The starting design is a 72-residue helical minibinder, modelled against a PAS domain-containing protein from Azospirillum.

Target sequence: MTIIRFPQAAIQPPPVPVDVRIARHRTADALDWQQAIIAEARRYPGGSPALVRWLRETGLLAQCSYFSTDPDGGPLRFRYIGRPALDTLGEAWGRMMLGRPENEDPHDIFADAISRQYLEAIDGGEAVYNEIAVTGIGQPFSFTHALIGFQAGNRRAVLSAVKMHDVAGPRSHRPVGAASDAA

Starting binder: MADFLREILAEIRERGGDLLSYDFAFAVFSSLDEESFEEIKRSFSEEEIEEFLRLFRRFDPRFYEYYRRNLR

The predicted pose of the binder on its target:
Amino acid sequence: MTIIRFPQAAIQPPPVPVDVRIARHRTADALDWQQAIIAEARRYPGGSPALVRWLRETGLLAQCSYFSTDPDGGPLRFRYIGRPALDTLGEAWGRMMLGRPENEDPHDIFADAISRQYLEAIDGGEAVYNEIAVTGIGQPFSFTHALIGFQAGNRRAVLSAVKMHDVAGPRSHRPVGAASDAA
Amino acid sequence: MADFLREILAEIRERGGDLLSYDFAFAVFSSLDEESFEEIKRSFSEEEIEEFLRLFRRFDPRFYEYYRRNLR
Repeated sequence: MTIIRFPQAAIQPPPVPVDVRIARHRTADALDWQQAIIAEARRYPGGSPALVRWLRETGLLAQCSYFSTDPDGGPLRFRYIGRPALDTLGEAWGRMMLGRPENEDPHDIFADAISRQYLEAIDGGEAVYNEIAVTGIGQPFSFTHALIGFQAGNRRAVLSAVKMHDVAGPRSHRPVGAASDAA
Repeated sequence: MADFLREILAEIRERGGDLLSYDFAFAVFSSLDEESFEEIKRSFSEEEIEEFLRLFRRFDPRFYEYYRRNLR
């Protein structure tokens, strides 16, 4: 009698759909460095290269992403992509997206959820501080972002100051040098 | 401010055509306002302005037209 052994087929659950959970927080709940960015950005309601210089000089720029329309309007485009986004979505994604409309991100469910918050920050005239948790795009991740909107004529912009949460487990890391930096 | 903007232009020259090397420049120049354009006109040589315009014409023709109008 021949015994036929088949490898046991791995039971794979269905792919997890993309899910984005959003929790609104008050700007007073933001980290001290996020609050510092909100305060400095208020000096420039139309945006300014002086704000970008300040972010570089304080070492905070790497934690940010920046979006702006063309001068005549149109969609917000990626103008600067900080380390949190690059570390989460990848360098290849960053090279593809730089200069492109933020709402053309192939991660469409995530991008749509974030895009509405950008518009809220621009149109509402106040900083937006949300906690975001995402599943279905690689490893689960969560972060806070402080969003500050700018308007000057037809030009609109938003600055996003991001703190990635640490994910406990075998693959999580704590970056050397700062607890407030991206995880 | 003029020295900061020259530093950005120098970084673009050194990094060549890698789009990520332009990302900080995009943030800075997309933030320019009327006061910043006047400072550029006062502080930059015609050669520096022409180099700036040439670089952005290649990568962002819509910003090129805006900058050309506001710098000349």

The binder's second helix lies across the target, with F24 and V28 against the helical residue V52, and D23, F26 and S30 along a strand carrying R79 and Y80. Its first helix meets the target's R53 and R56, while its fifth reaches the loop containing D70, P71 and D72. All structures and binding effects described here are computed, not measured.

## Position 62: arginine to glutamate

What does R62E do in the binder's fifth helix? Predicted affinity falls sharply, and the mutant has no reliable docked position. R62 forms salt bridges with the target's D70 and D72, though it also lies near R77. Glutamate probably turns attraction to that acidic loop into repulsion. The starting design remains the incumbent, the best so far.

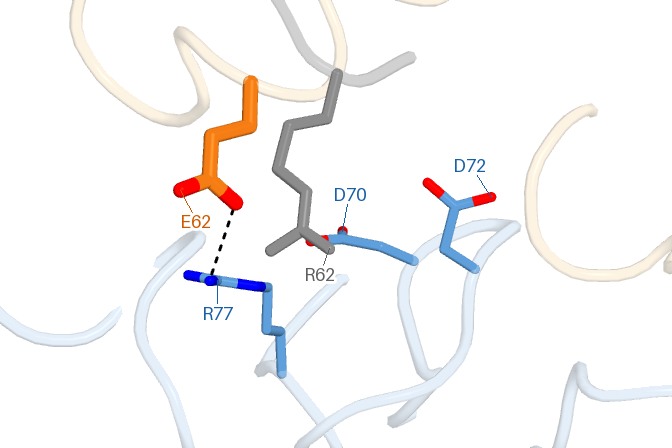
R62E near the target's D70, D72 and R77, with the old side chain gray, the new one orange and target residues blue. Only one of the repeated predictions is pictured each time, with dashes for its possible hydrogen bonds; only those that persist from model to model count as bonds in the text.

## Position 31: serine to aspartate

How does S31D fare in the second helix? It underperforms in silico, and its placement is uncertain. S31 nestles against the target's S48 and P49, where a larger, charged group may be hard to accommodate. Serine stays.

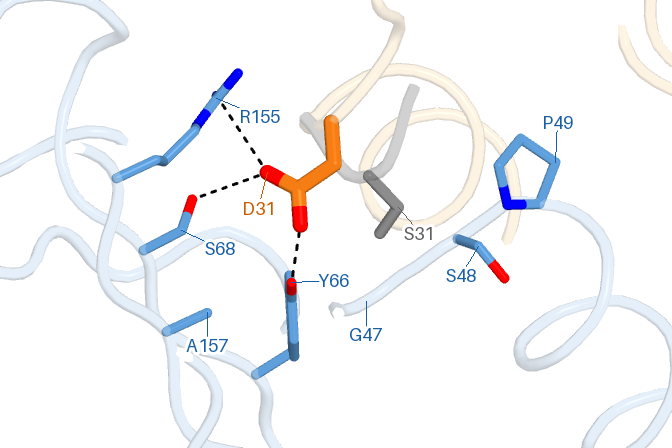
S31D with the target's S48, P49, Y66 and R155.

## Position 4: phenylalanine to leucine

Can leucine stand in for the first helix's phenylalanine, as F4L? The substitution is predicted to be strongly deleterious and is dropped. F4 rests against the target's R53, and a flat ring may cover an arginine better than a branched side chain does. With no dependable model of the mutant complex, that remains an inference.

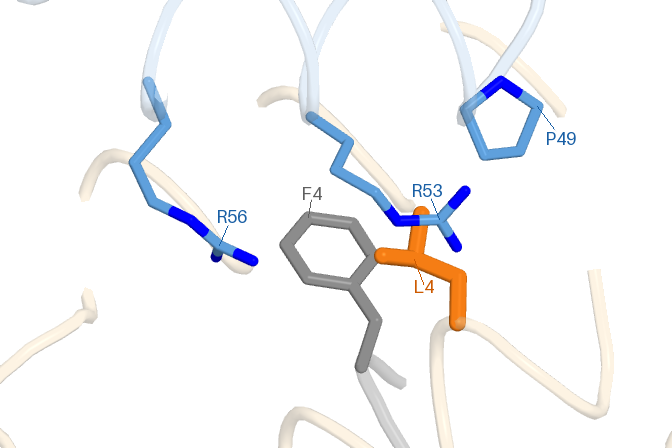
F4L beside the target's P49, R53 and R56.

## Position 23: aspartate to valine

What happens with D23V in the second helix? It is expected to hurt badly, so aspartate stays. D23 touches the target's Y80 and L98, seemingly good company for valine, yet the mutant finds no convincing binding mode. The aspartate's charge or shape may matter more than those neighbours suggest.

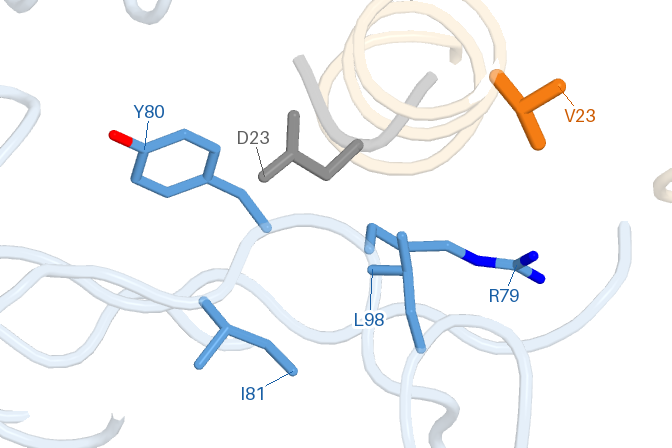
D23V, laid onto the earlier design's pose, with the target's R79, Y80, I81 and L98.

## Position 32: leucine to tyrosine

And L32Y, in the loop after the second helix? Predicted affinity falls, leaving the incumbent unchanged. L32 contacts the target's P49, whereas the tyrosine mutant cannot be placed with confidence. A longer, rigid ring may fit this turn poorly.

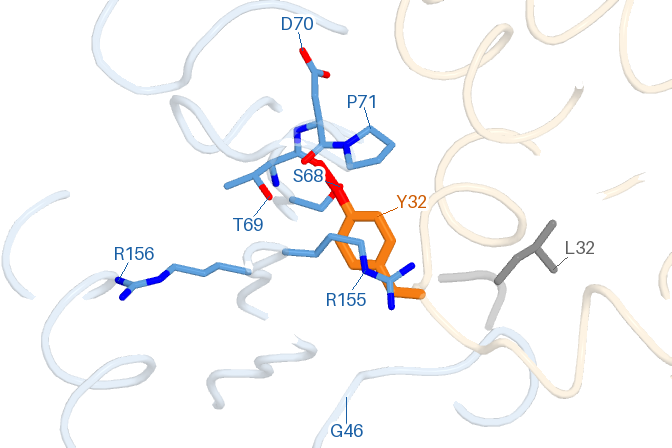
L32Y with the target's S68, D70, P71 and R155.

## Position 28: valine to isoleucine

Does the extra carbon of V28I matter? The mutant underperforms heavily in silico and is set aside. V28, in the second helix, meets the target's V52. No trustworthy pose emerges with isoleucine, perhaps because this hydrophobic contact has little room to spare.

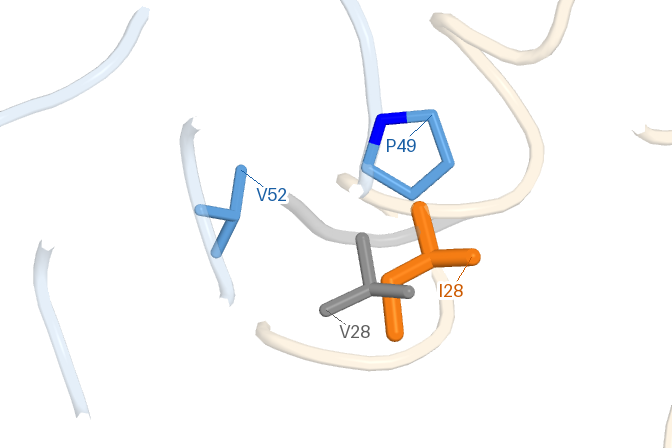
V28I, laid onto the earlier design's pose, beside the target's P49 and V52.

## Position 7: glutamate to tyrosine

What comes of E7Y in the first helix? It is predicted to be highly deleterious, and the docking becomes uncertain. E7 has no consistent contact with the target here, so the contacts do not explain the loss. The incumbent keeps its glutamate.

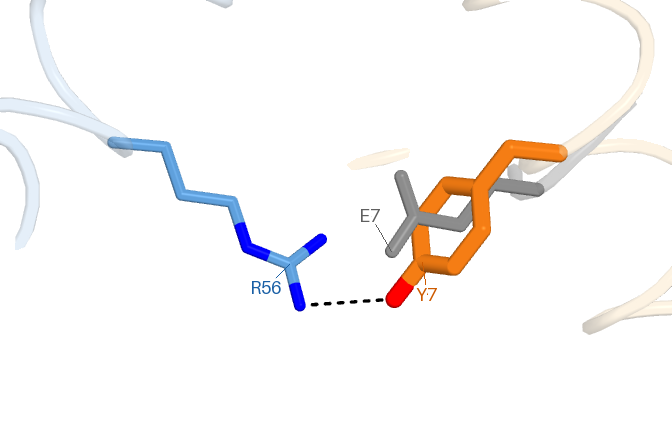
E7Y and the target's R56.

## Position 20: leucine to glutamine

How does L20Q play out in the loop before the second helix? Predicted affinity rises sharply, and this mutant becomes the incumbent. L20 leans against the target's R95, while Q20 only grazes it. Elsewhere, the binder's Y66 gains a hydrogen bond to the target's R155. A polar residue may suit this edge of the interface and let the binder settle differently.

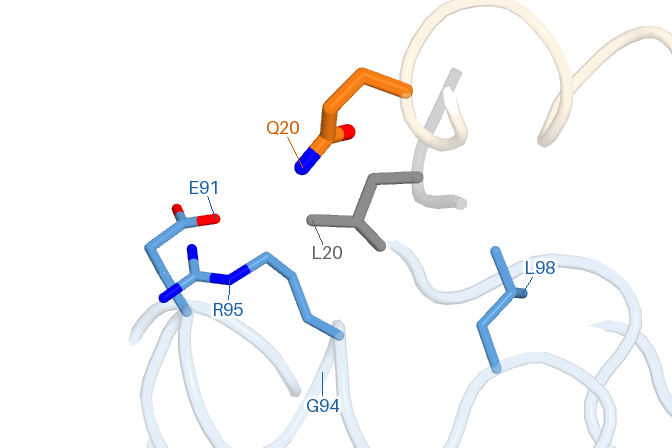
L20Q with the target's E91, G94, R95 and L98.

## Position 31: serine to threonine

With Q20 in place, what does S31T do? It is expected to hurt substantially and is not kept. Threonine touches the same target residues as serine, S48, P49 and Y66, but the hydrogen bond from the binder's Y66 to the target's R155 disappears. The added methyl may shift how this particular design sits.

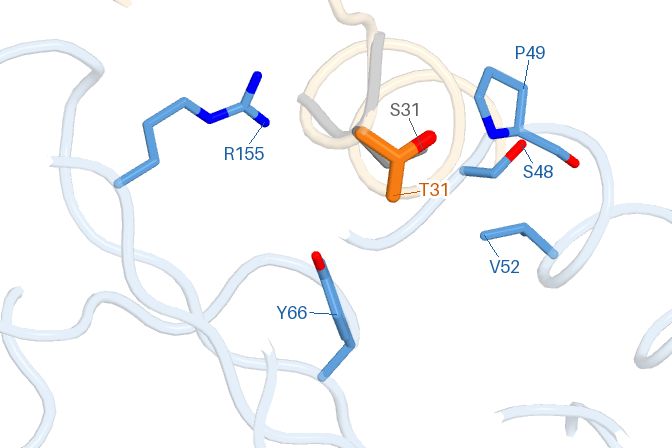
S31T among the target's S48, P49, V52, Y66 and R155.

## Position 36: serine to phenylalanine

What about S36F in the third helix? Predicted affinity drops steeply, so serine stays. S36 scarcely reaches the target's P49, and phenylalanine makes firmer contact with it. However, the binder's Y66 again loses its hydrogen bond to the target's R155, suggesting that the bulky ring disturbs the fit elsewhere.

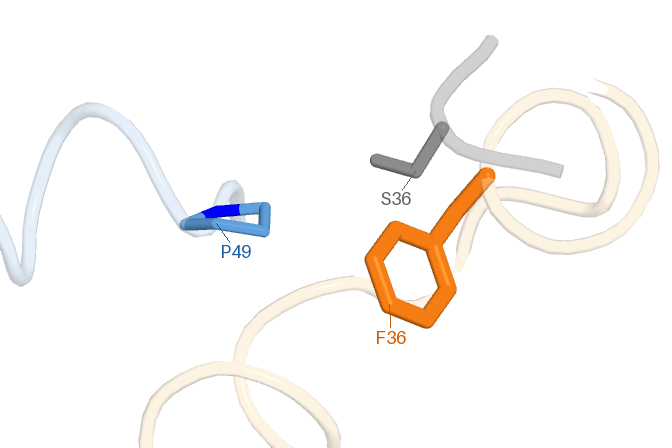
S36F beside the target's P49.

## Position 27: alanine to methionine

How does A27M do in the second helix? It outperforms the incumbent in silico and replaces it. Alanine only brushes the target, whereas methionine reaches into a patch formed by the target's V52, L61, Y66 and Y80. Its flexible, nonpolar chain probably fills space that alanine leaves empty. The binder's E7 also gains a salt bridge with the target's R56, while S31 eases away from the target's S48.

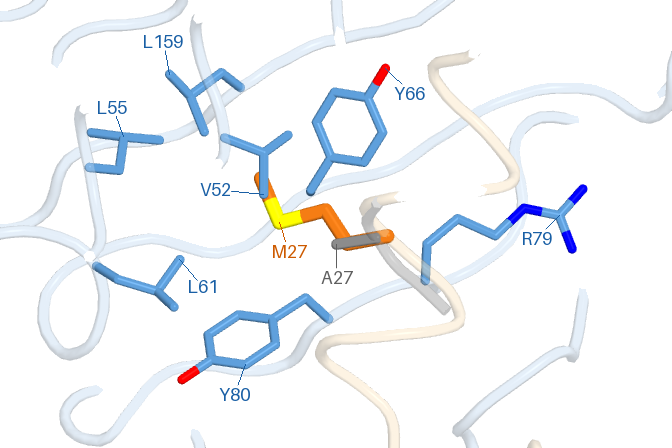
A27M among the target's V52, L55, L61, Y66 and Y80.

## Position 23: aspartate to asparagine

On the L20Q + A27M incumbent, what is the effect of D23N? It is predicted to be strongly deleterious and is discarded. Asparagine keeps the contacts with the target's Y80 and L98 and adds a hydrogen bond to the backbone of I81, while the binder's D60 gains a salt bridge with the target's R79. These gains do not explain the result. Both asparagine and valine remove the negative charge, which hints that it matters.

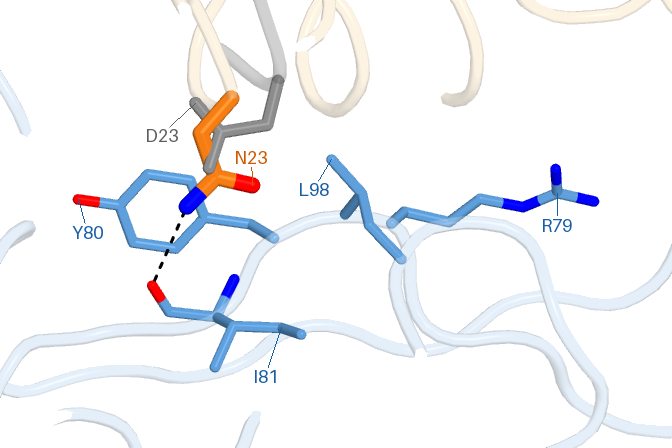
D23N with the target's R79, Y80, I81 and L98.

## Position 31: threonine alongside M27

What does S31T do now that M27 is present? This time it is predicted to be roughly neutral, and the incumbent stands. Serine now only skims the target, and threonine sits more closely against its S48, P49 and Y66. The binder's F4 gains contact with the target's P49, while F26 loses contact with the target's G99. The looser fit around serine may leave room for a methyl that was costly before.

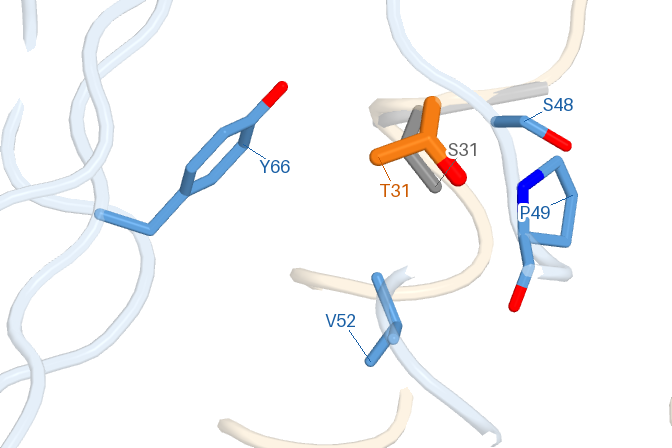
S31T with the target's S48, P49, V52 and Y66.

## Position 63: phenylalanine to leucine

How does F63L fare in the fifth helix? It underperforms in silico and is not adopted. F63 spans the target's P71 and R79, but leucine reaches only P71. The backbone of the binder's L32 also loses a hydrogen bond to the target's R155. The ring's broad face seems better suited to bridging the loop and strand.

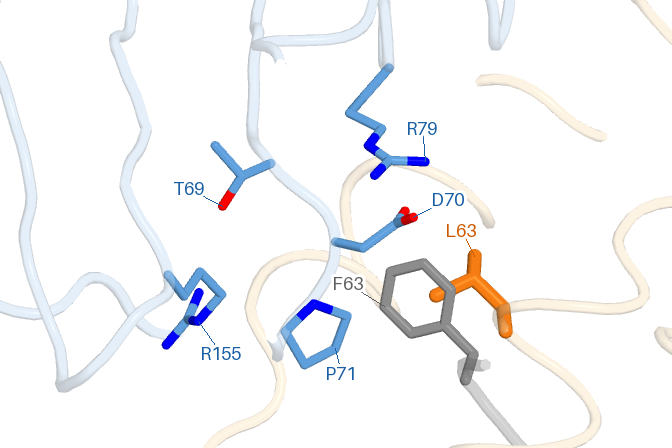
F63L near the target's D70, P71, R79 and R155.

## Position 33: aspartate to serine

What follows from D33S, in the loop after the second helix? Predicted affinity falls, so aspartate stays. D33 lies against the target's S48, while serine gives up that contact and makes only a glancing one with R155. Losing reach, or negative charge near that arginine, could account for the decline.

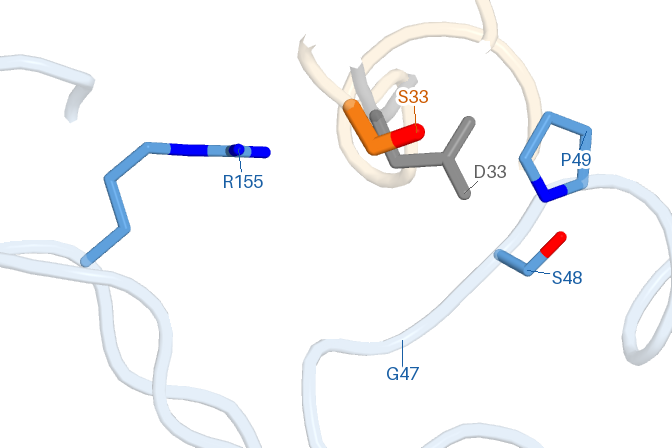
D33S with the target's G47, S48, P49 and R155.

## What this target wants

The best design overall is L20Q + A27M, which has a confidently modelled interface and far outperforms the start in silico.

Final binder: MADFLREILAEIRERGGDLQSYDFAFMVFSSLDEESFEEIKRSFSEEEIEEFLRLFRRFDPRFYEYYRRNLR

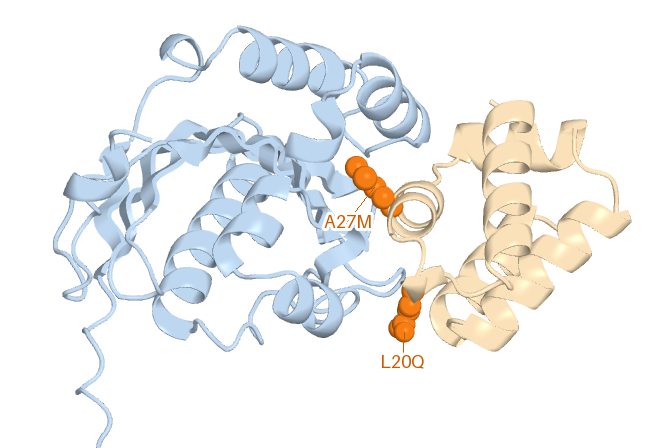
The whole final complex, with the target pale blue, the binder pale orange and side chains that differ from the start shown as orange spheres.

The predictions favor a hydrophobic core on the binder's second helix, where F24, M27 and V28 cover the target's V52 and its neighbours. Position 27 benefits from a long, flexible side chain, while 28 prefers valine to isoleucine. Aromatic rings at 4 and 63 suit the target's R53 and its P71 and R79, respectively.

Around that core, the models favor glutamine over leucine at binder position 20, arginine at 62 facing the target's D70, and the acidic residues at 7, 23 and 33. They also support preserving the hydrogen bonds to the target's R155 from the binder's Y66 side chain and its backbone at 30 and 32.

The changes to avoid, on these predictions, are negative charge at binder positions 31 and 62, large rings at 7, 32 and 36, and leucine in place of the rings at 4 and 63. Position 31 is safest as serine, since threonine is tolerated in only one of the backgrounds tried.